The target is a DUF192 domain-containing protein from Pseudidiomarina: MFRTKHTLASVLLLACGYLAPLHVQAQTDCTTDADNQCSYQTTQLCIADVPGATPMQVEIADTFGKRARGLMHRDGLPTHQGMWFLYDSERPGYSGFWMYNTRIPLDIAYLDEDLRVVKTFTMQPCTSVNPRNCPSYKPGANYWSALEMSAGYFDQYGITSGTQLQLCD

The starting binder is a nanobody of 119 residues: QVQLQESGGGLVQPGGSLRLSCAASGFTFRHFSMYWVRQAPEKGLEWVSTINRLNVGTYYKDSVKGRFTVSRDNAKNTLYLQMNSLKPEDAAQYYCARKEPDSLIILYRGQGTQVTVSS

Co-folded model of the target and the binder:
Amino acid sequence: MFRTKHTLASVLLLACGYLAPLHVQAQTDCTTDADNQCSYQTTQLCIADVPGATPMQVEIADTFGKRARGLMHRDGLPTHQGMWFLYDSERPGYSGFWMYNTRIPLDIAYLDEDLRVVKTFTMQPCTSVNPRNCPSYKPGANYWSALEMSAGYFDQYGITSGTQLQLCD
Amino acid sequence: QVQLQESGGGLVQPGGSLRLSCAASGFTFRHFSMYWVRQAPEKGLEWVSTINRLNVGTYYKDSVKGRFTVSRDNAKNTLYLQMNSLKPEDAAQYYCARKEPDSLIILYRGQGTQVTVSS
């Protein structure tokens, strides 16, 4: 079942020889509501040049709604499972992640375009009813994606600034 | 200048298959999510499929799930749509498309390739 929303009047699409508004309906995205039924596609990330390391099985958050929801409302993550947040543009280093509605502590790694770690943090839960009470963890360097795992994972498996990640072979 | 060129359309019988290609130039292809959209005569533009910039997230209109597969080759700047089990209602002009990162609106498309499904 899908929902179609018609909230904007016009779409402008430029093509050779044509100037016409086009309206393209998009697939319904996830919300941050606790009862939203959100599902994620998955993939595997690996640490480059570490043979035999267990792959990280990650859910992919590559839409606005999936990224905004993130790992909200989760009570835990299995070992080697996490979430990979992908953007269509380079994000500025003053824009960071927060832990609003997140009940478990998480490690975050900010990744550049080549999937190299530029910064990590261990982030604490924030279940305040006022989102303004939840701090953001800003990397101070630009990034193209971010990886969240259970807190302590990066120390345990040697993931620090400079670590190269890759899609598993 | 952004250029998108679709190919691979044609005439098939119901149940047949086609593979569409889209050659991209004039922008850094691997930075963008890409879209397949289609337009049947006297109808508006209809979203068909999306693929994220790293080829690891794919999305489909419900009526094509399980029959269509979107893929991309970032080394060749090429987007693909494999269409299997084609139905008469799939007949349309098919376009590959790109939007700006912060827009919900398709801003660029090619001239399209025609898919015709006849019994």
């Amino acid at each position: 079942m899908f929902r179609t929303k018609h909230t904007l009047a016009s779409v402008l699409l430029l093509a050779c020889g044509y100037l016409a508004p086009l309206h393209v309906q998009a697939q319904t995205d996830c919300t941050t509501d606790a009862d939203n039924q959100c599902s994620y596609q998955t993939t595997q990330l690996c640490i480059a040049d570490v043979p035999g390391a267990t792959p990280m099985q990650v859910e992919i958050a590559d839409t606005f709604g999936k990224r905004a929801r993130g790992l909200m409302h989760r009570d835990g993550l299995p070992t080697h499972q996490g979430m990979w947040f992908l953007y269509d543009s380079e994000r500025p280093g003053y824009s960071g992640f927060w832990m609003y509605n997140t009940r478990i502590p998480l490690d975050i790694a900010y990744l550049d375009e080549d999937l190299r770690v530029v910064k990590t943090f261990t982030m604490q839960p924030c279940t305040s009813v006022n989102p303004r009470n939840c701090p953001s963890y800003k990397p101070g360097a630009n990034y193209w994606s971010a990886l969240e795992m259970s807190a302590g994972y990066f120390d345990q498996y040697g993931i620090t600034s400079g670590t190269q990640l890759q899609l598993c072979d | 200048q952004v250029q998108l060129q679709e190919s691979g359309g044609g005439l098939v019988q119901p149940g047949g298959s086609l593979r569409l290609s889209c050659a991209a130039s004039g922008f850094t292809f691997r930075h963008f999510s890409m879209y397949w959209v289609r337009q049947a005569p006297e109808k508006g533009l209809e979203w068909v499929s999306t693929i994220n910039r790293l080829n690891v997230g794919t999305y489909y209109k419900d009526s094509v799930k399980g029959r269509f597969t979107v893929s991309r080759d970032n080394a060749k700047n090429t987007l693909y749509l494999q269409m299997n089990s084609l139905k008469p209602e799939d007949a349309a002009q098919y376009y590959c498309a790109r939007k700006e990162p912060d827009s919900l609106i398709i801003l660029y498309r090619g001239q399209g390739t025609q898919v015709t499904v006849s019994s």

The site includes hydrophobic strand residues of the target (I60, W84, L86, W144, L167), acidic loop residues (D62, D88, E113) and a loop stretch around L22 and V24. Numbering runs sequentially along each chain, without an antibody scheme. The structures are computed rather than measured, so every effect on binding is a prediction. Each step is compared with the parent, the best design up to that point.

Which direction does binding move with T to Y at position 58, in CDR2?

Result: Upward, by prediction, and this variant becomes the parent. Both residues hydrogen-bond to target Q41 through their backbone, so the contacts do not explain the gain.

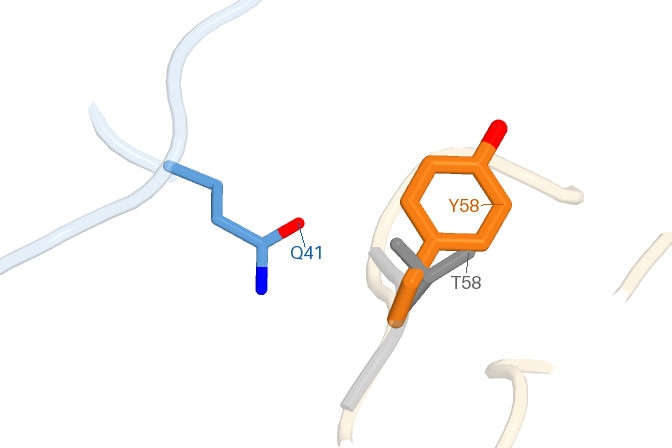
T to Y at position 58 beside target Q41, with the old side chain gray, the new one orange and the target blue. Here and below, any dashes link polar atoms that lie close in one sampled model; the text follows the consensus of the predictions, so the two can differ.

What does L to K at position 107, in CDR3, do to binding?

Result: It leaves predicted binding about the same, and the parent stays. The leucine's backbone hydrogen-bonds to target Y18, whereas lysine finds no lasting partner. The binder shifts and its P101 leaves target D88, apparently at little cost.

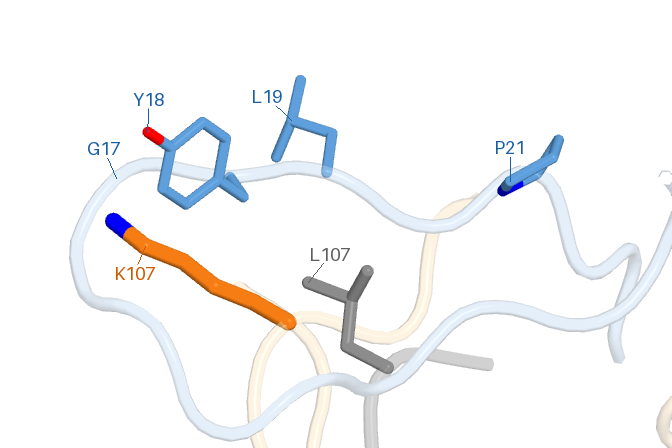
L to K at position 107, with target G17, Y18, L19 and P21.

How do S to K at position 33, in CDR1, and K to T at position 99, in CDR3, alter the interaction?

Result: The modelled interaction is enhanced, and both replacements carry forward. The serine's hydrogen bond to target D88 becomes a lysine salt bridge, while binder P101 loses its packing against target D88 and S89. Neither residue at 99 holds a steady contact. The charge pair is a plausible cause, but the two replacements are not tested separately.

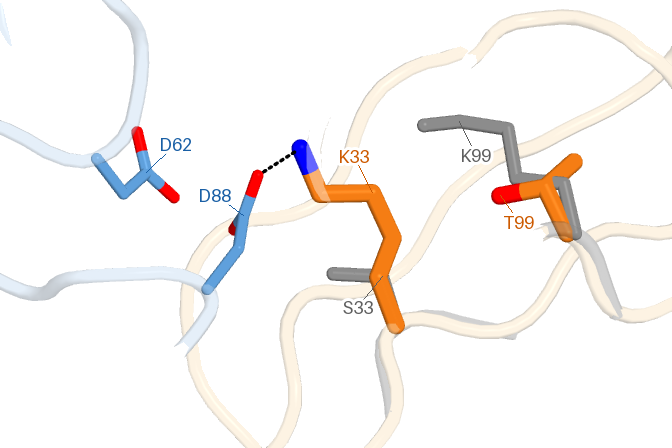
S to K at position 33 and K to T at position 99, with target D62 and D88 and the old binder laid onto the new pose.

What's the binding verdict on N to S at position 52 with R to K at position 53, both in CDR2?

Result: Unfavorable, with much weaker predicted binding, so the pair is dropped. Asparagine hydrogen-bonds to target D62, which the shorter serine hardly reaches. Arginine bonds to the backbones of target Y87 and W144 and lies against W144, while lysine keeps only the Y87 bond. The binder moves, gaining some contacts but losing the salt bridge from its R30 to target E113. Either replacement, or both, could be responsible.

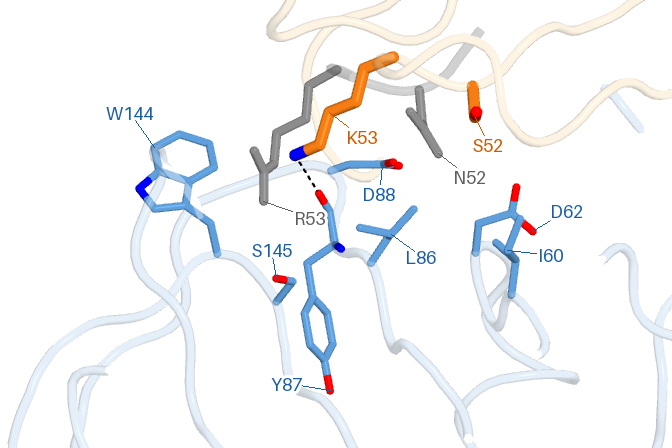
N to S at position 52 and R to K at position 53, with target residues including D62, Y87 and W144.

Does L to E at position 104, in CDR3, make the binder less effective?

Result: No, it is predicted to be about equally effective, and the parent stands. Leucine has no stable contact and glutamate only grazes target V24, so the added charge probably has little to act on.

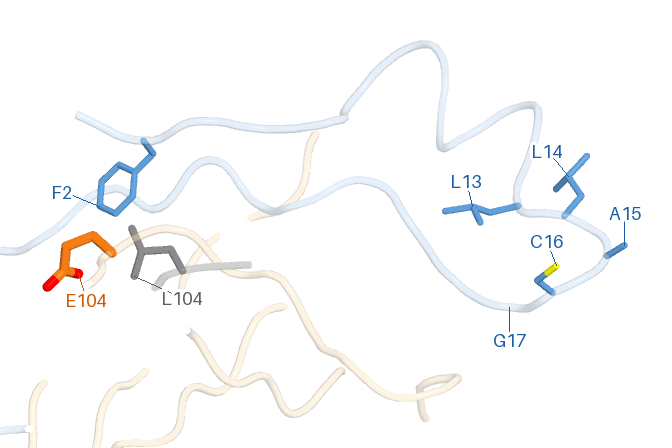
L to E at position 104, with target F2 and L13 through G17.

Which way does binding move with Y to H at position 59, in CDR2?

Result: Downward in the prediction, so tyrosine stays. It rests against target Q27, D62 and T63 and hydrogen-bonds to D62 and K66. Histidine, in a shifted pose, merely brushes these residues, probably because it lacks the reach of the larger ring and its hydroxyl.

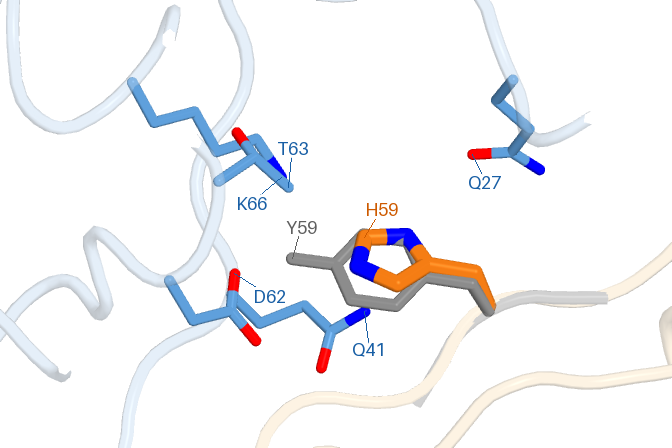
Y to H at position 59, with target Q27, Q41, D62, T63 and K66 and the old binder laid onto the new pose.

What does V to F at position 56, in CDR2, do to binding?

Result: It greatly impairs predicted binding, and valine is kept. Valine sits against target T43, I60 and L167. Phenylalanine gives up T43 and adds W84 and L86. The extra hydrophobic contacts do not account for the loss, though the ring may be too bulky to fit comfortably.

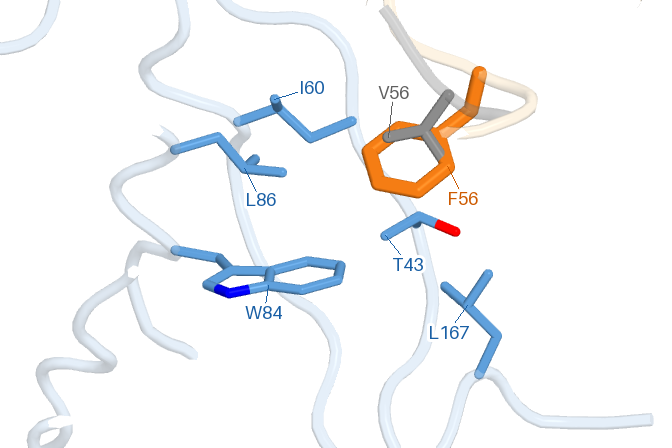
V to F at position 56, with target T43, I60, W84, L86 and L167.

How does L to N at position 107, in CDR3, alter the interaction?

Result: The computed interaction is essentially unaltered, and leucine remains. Neither the current parent's leucine nor the asparagine engages the target steadily, which fits the earlier tolerance of lysine.

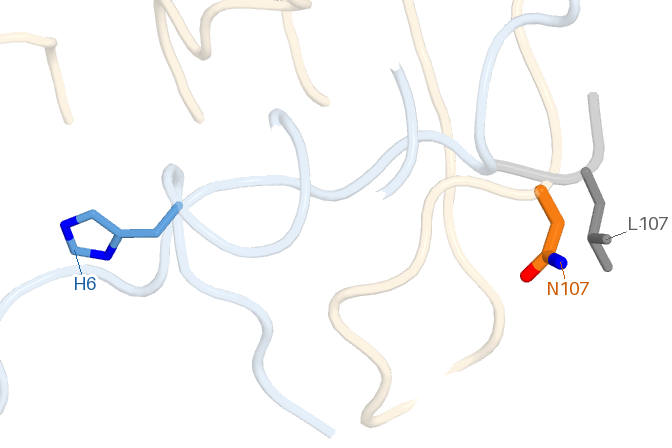
L to N at position 107, with target H6.

What's the verdict on I to L at position 105, in CDR3?

Result: Indifferent, with no real change in predicted binding and no new parent. Isoleucine has no persistent partner here, and its isomer only skims target L22. A new hydrogen bond from binder D102 to target S89 brings no evident benefit.

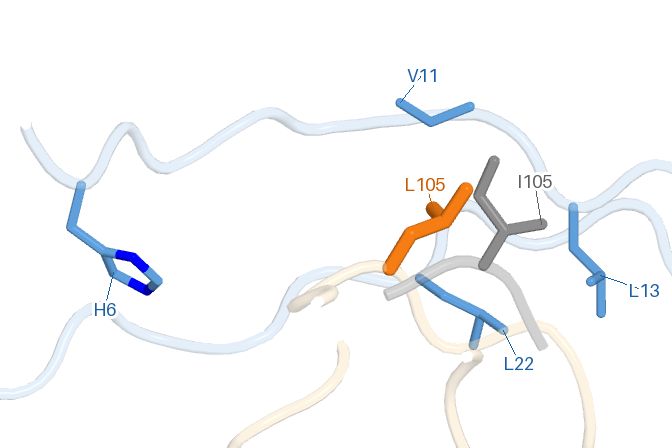
I to L at position 105, with target H6, V11, L13 and L22.

Does I to Y at position 106, in CDR3, make the binder less effective?

Result: Yes, it is predicted to bind less well and is set aside. Tyrosine meets target L19, where the parent's isoleucine has no steady contact. However, the binder shifts and its framework W47 loses target Q27, so accommodating the ring may cost more than it earns.

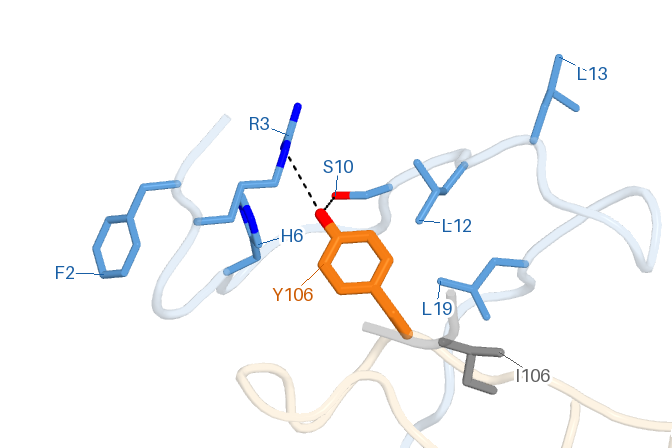
I to Y at position 106, with target residues including L12, L13 and L19.

Which direction does binding move with D to E at position 102, in CDR3?

Result: Nowhere; the prediction stays about flat, and aspartate remains. The longer glutamate forms a salt bridge with target R67 and touches target D88. Like aspartate, it holds a negative charge near D88, and that repulsion may offset the new attraction.

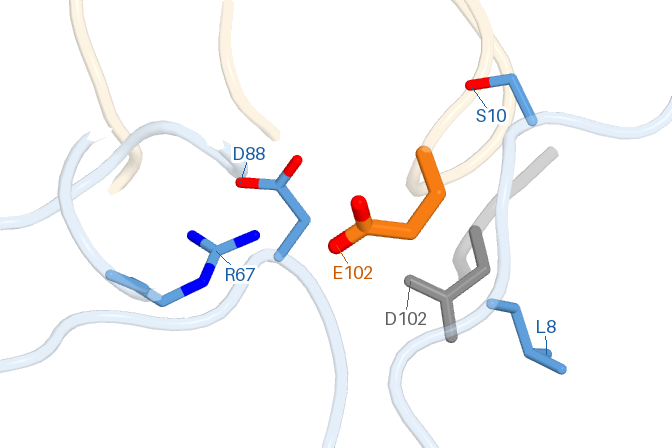
D to E at position 102, with target L8, S10, R67 and D88.

What does Y to F at position 58, in CDR2, do to binding?

Result: It leaves modelled binding about unchanged, so tyrosine stays. The pose moves, but the backbone hydrogen bond to target Q41 persists. The hydroxyl seems dispensable, which suggests that any advantage over threonine lies in the ring.

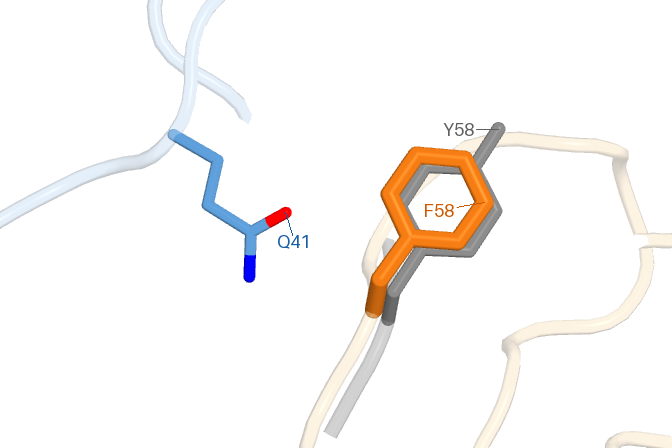
Y to F at position 58, with target Q41.

How does R to Y at position 53, in CDR2, alter the interaction?

Result: The predicted interaction is diminished, and arginine is retained. Tyrosine leans on target L86 but loses the packing against W144 and the hydrogen bonds to the Y87 and W144 backbones. In the altered pose, binder R30 gains bonds to target E113 and D114, while binder Y59 leaves target Q27. The gains apparently cannot replace arginine's ability to donate several hydrogen bonds at once.

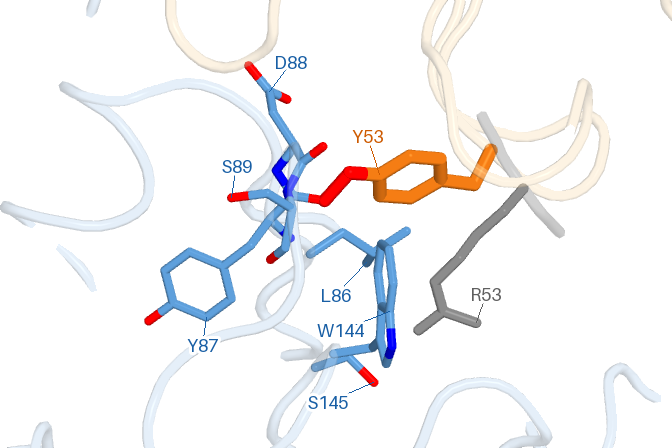
R to Y at position 53, with target L86 through S89, W144 and S145.

What's the binding verdict on G to Y at position 57, in CDR2?

Result: Unfavorable, with far weaker binding expected, so glycine stays. Glycine lies just within reach of target Q41, I60 and D62. Tyrosine presses on all three and hydrogen-bonds to target K66, but the binder is displaced: its N52 loses the bond to target D62, and its W47 leaves target Q27. There is probably too little room for a large side chain.

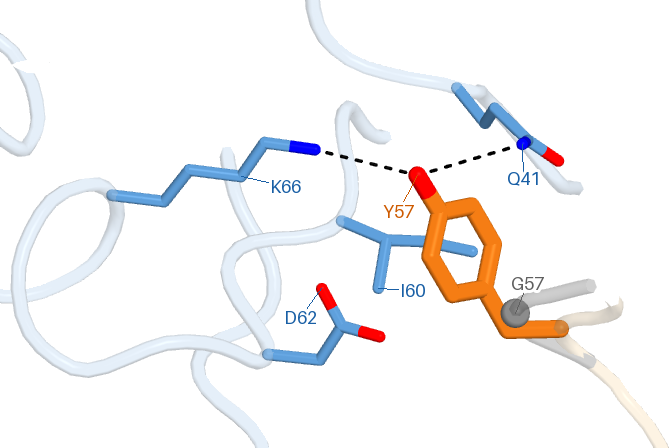
G to Y at position 57, with target Q41, I60, D62 and K66.

Does L to M at position 54, in CDR2, make the binder less effective?

Result: No, it is predicted to be more effective and becomes the parent. The outgoing leucine contacts only target W84, while methionine reaches W84, L86 and L115. The pose adjusts, and binder K33 now also packs against target D88. A longer, flexible, unbranched side chain likely follows this hydrophobic surface better.

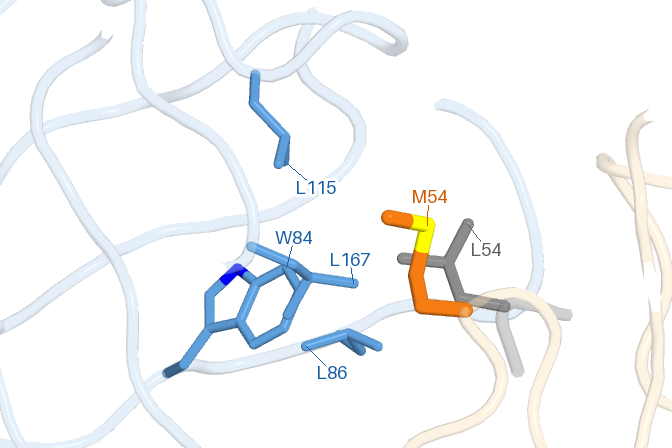
L to M at position 54, with target W84, L86, L115 and L167.

Which way does binding move with M to G at position 54, in CDR2, and I to L at position 105, in CDR3?

Result: Sharply downward in the prediction, and neither is kept. Glycine abandons target W84, L86 and L115 and scarcely meets L167. Leucine loses the contact that I105 makes with target P21 in this parent. The pose shifts, and binder K33 and N52 stop packing against target D88 and D62, respectively. Since I to L alone is neutral in an earlier parent, losing methionine is the likelier cause.

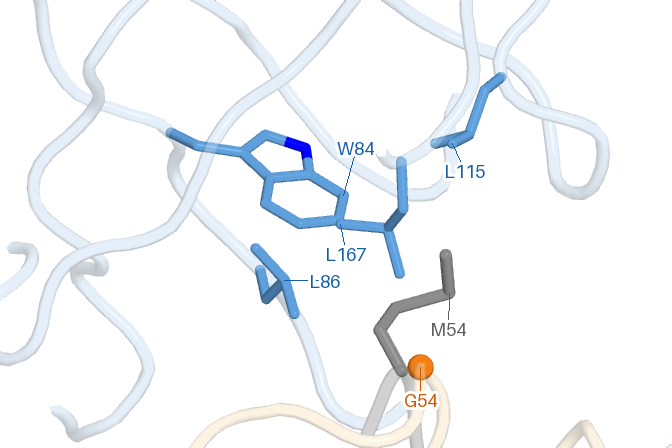
M to G at position 54, with target W84, L86, L115 and L167.

Which design comes out best overall?

It combines S to K at position 33, L to M at position 54, T to Y at position 58 and K to T at position 99. It is predicted to bind far better than the start, and its interface is modelled with confidence.

Its sequence is: QVQLQESGGGLVQPGGSLRLSCAASGFTFRHFKMYWVRQAPEKGLEWVSTINRMNVGYYYKDSVKGRFTVSRDNAKNTLYLQMNSLKPEDAAQYYCARTEPDSLIILYRGQGTQVTVSS

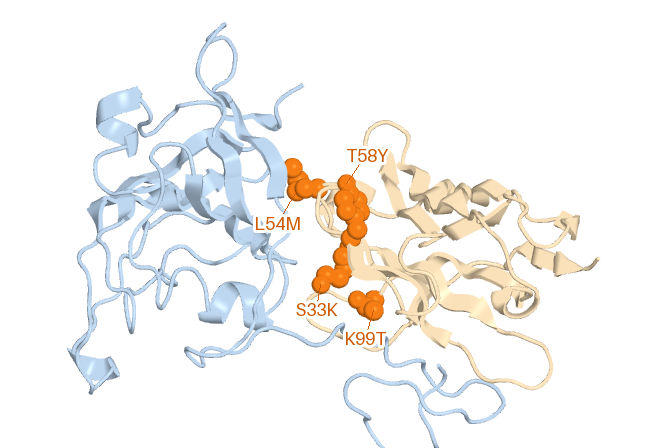
The whole final complex, with the target pale blue, the binder pale orange and the side chains that differ from the start as orange spheres.

What does this target want from a binder?

The predictions favor an interface centered on CDR2. They prefer a flexible hydrophobic methionine at 54 against target W84, L86 and L115, a compact valine at 56, glycine at 57 and an aromatic ring at 58. For polar contacts, they favor arginine at 53 for the backbones of target Y87 and W144, and tyrosine at 59 for target D62 and K66. Asparagine at 52 facing target D62 and lysine at 33 facing target D88 also look useful, though the evidence for each comes from paired replacements.

The predictions argue against large rings at binder positions 56, 57 and 106, tyrosine at 53, histidine at 59 and, most likely, removing the side chain at 54. CDR3 positions 102, 104, 105 and 107 tolerate the single replacements tried but gain nothing from them.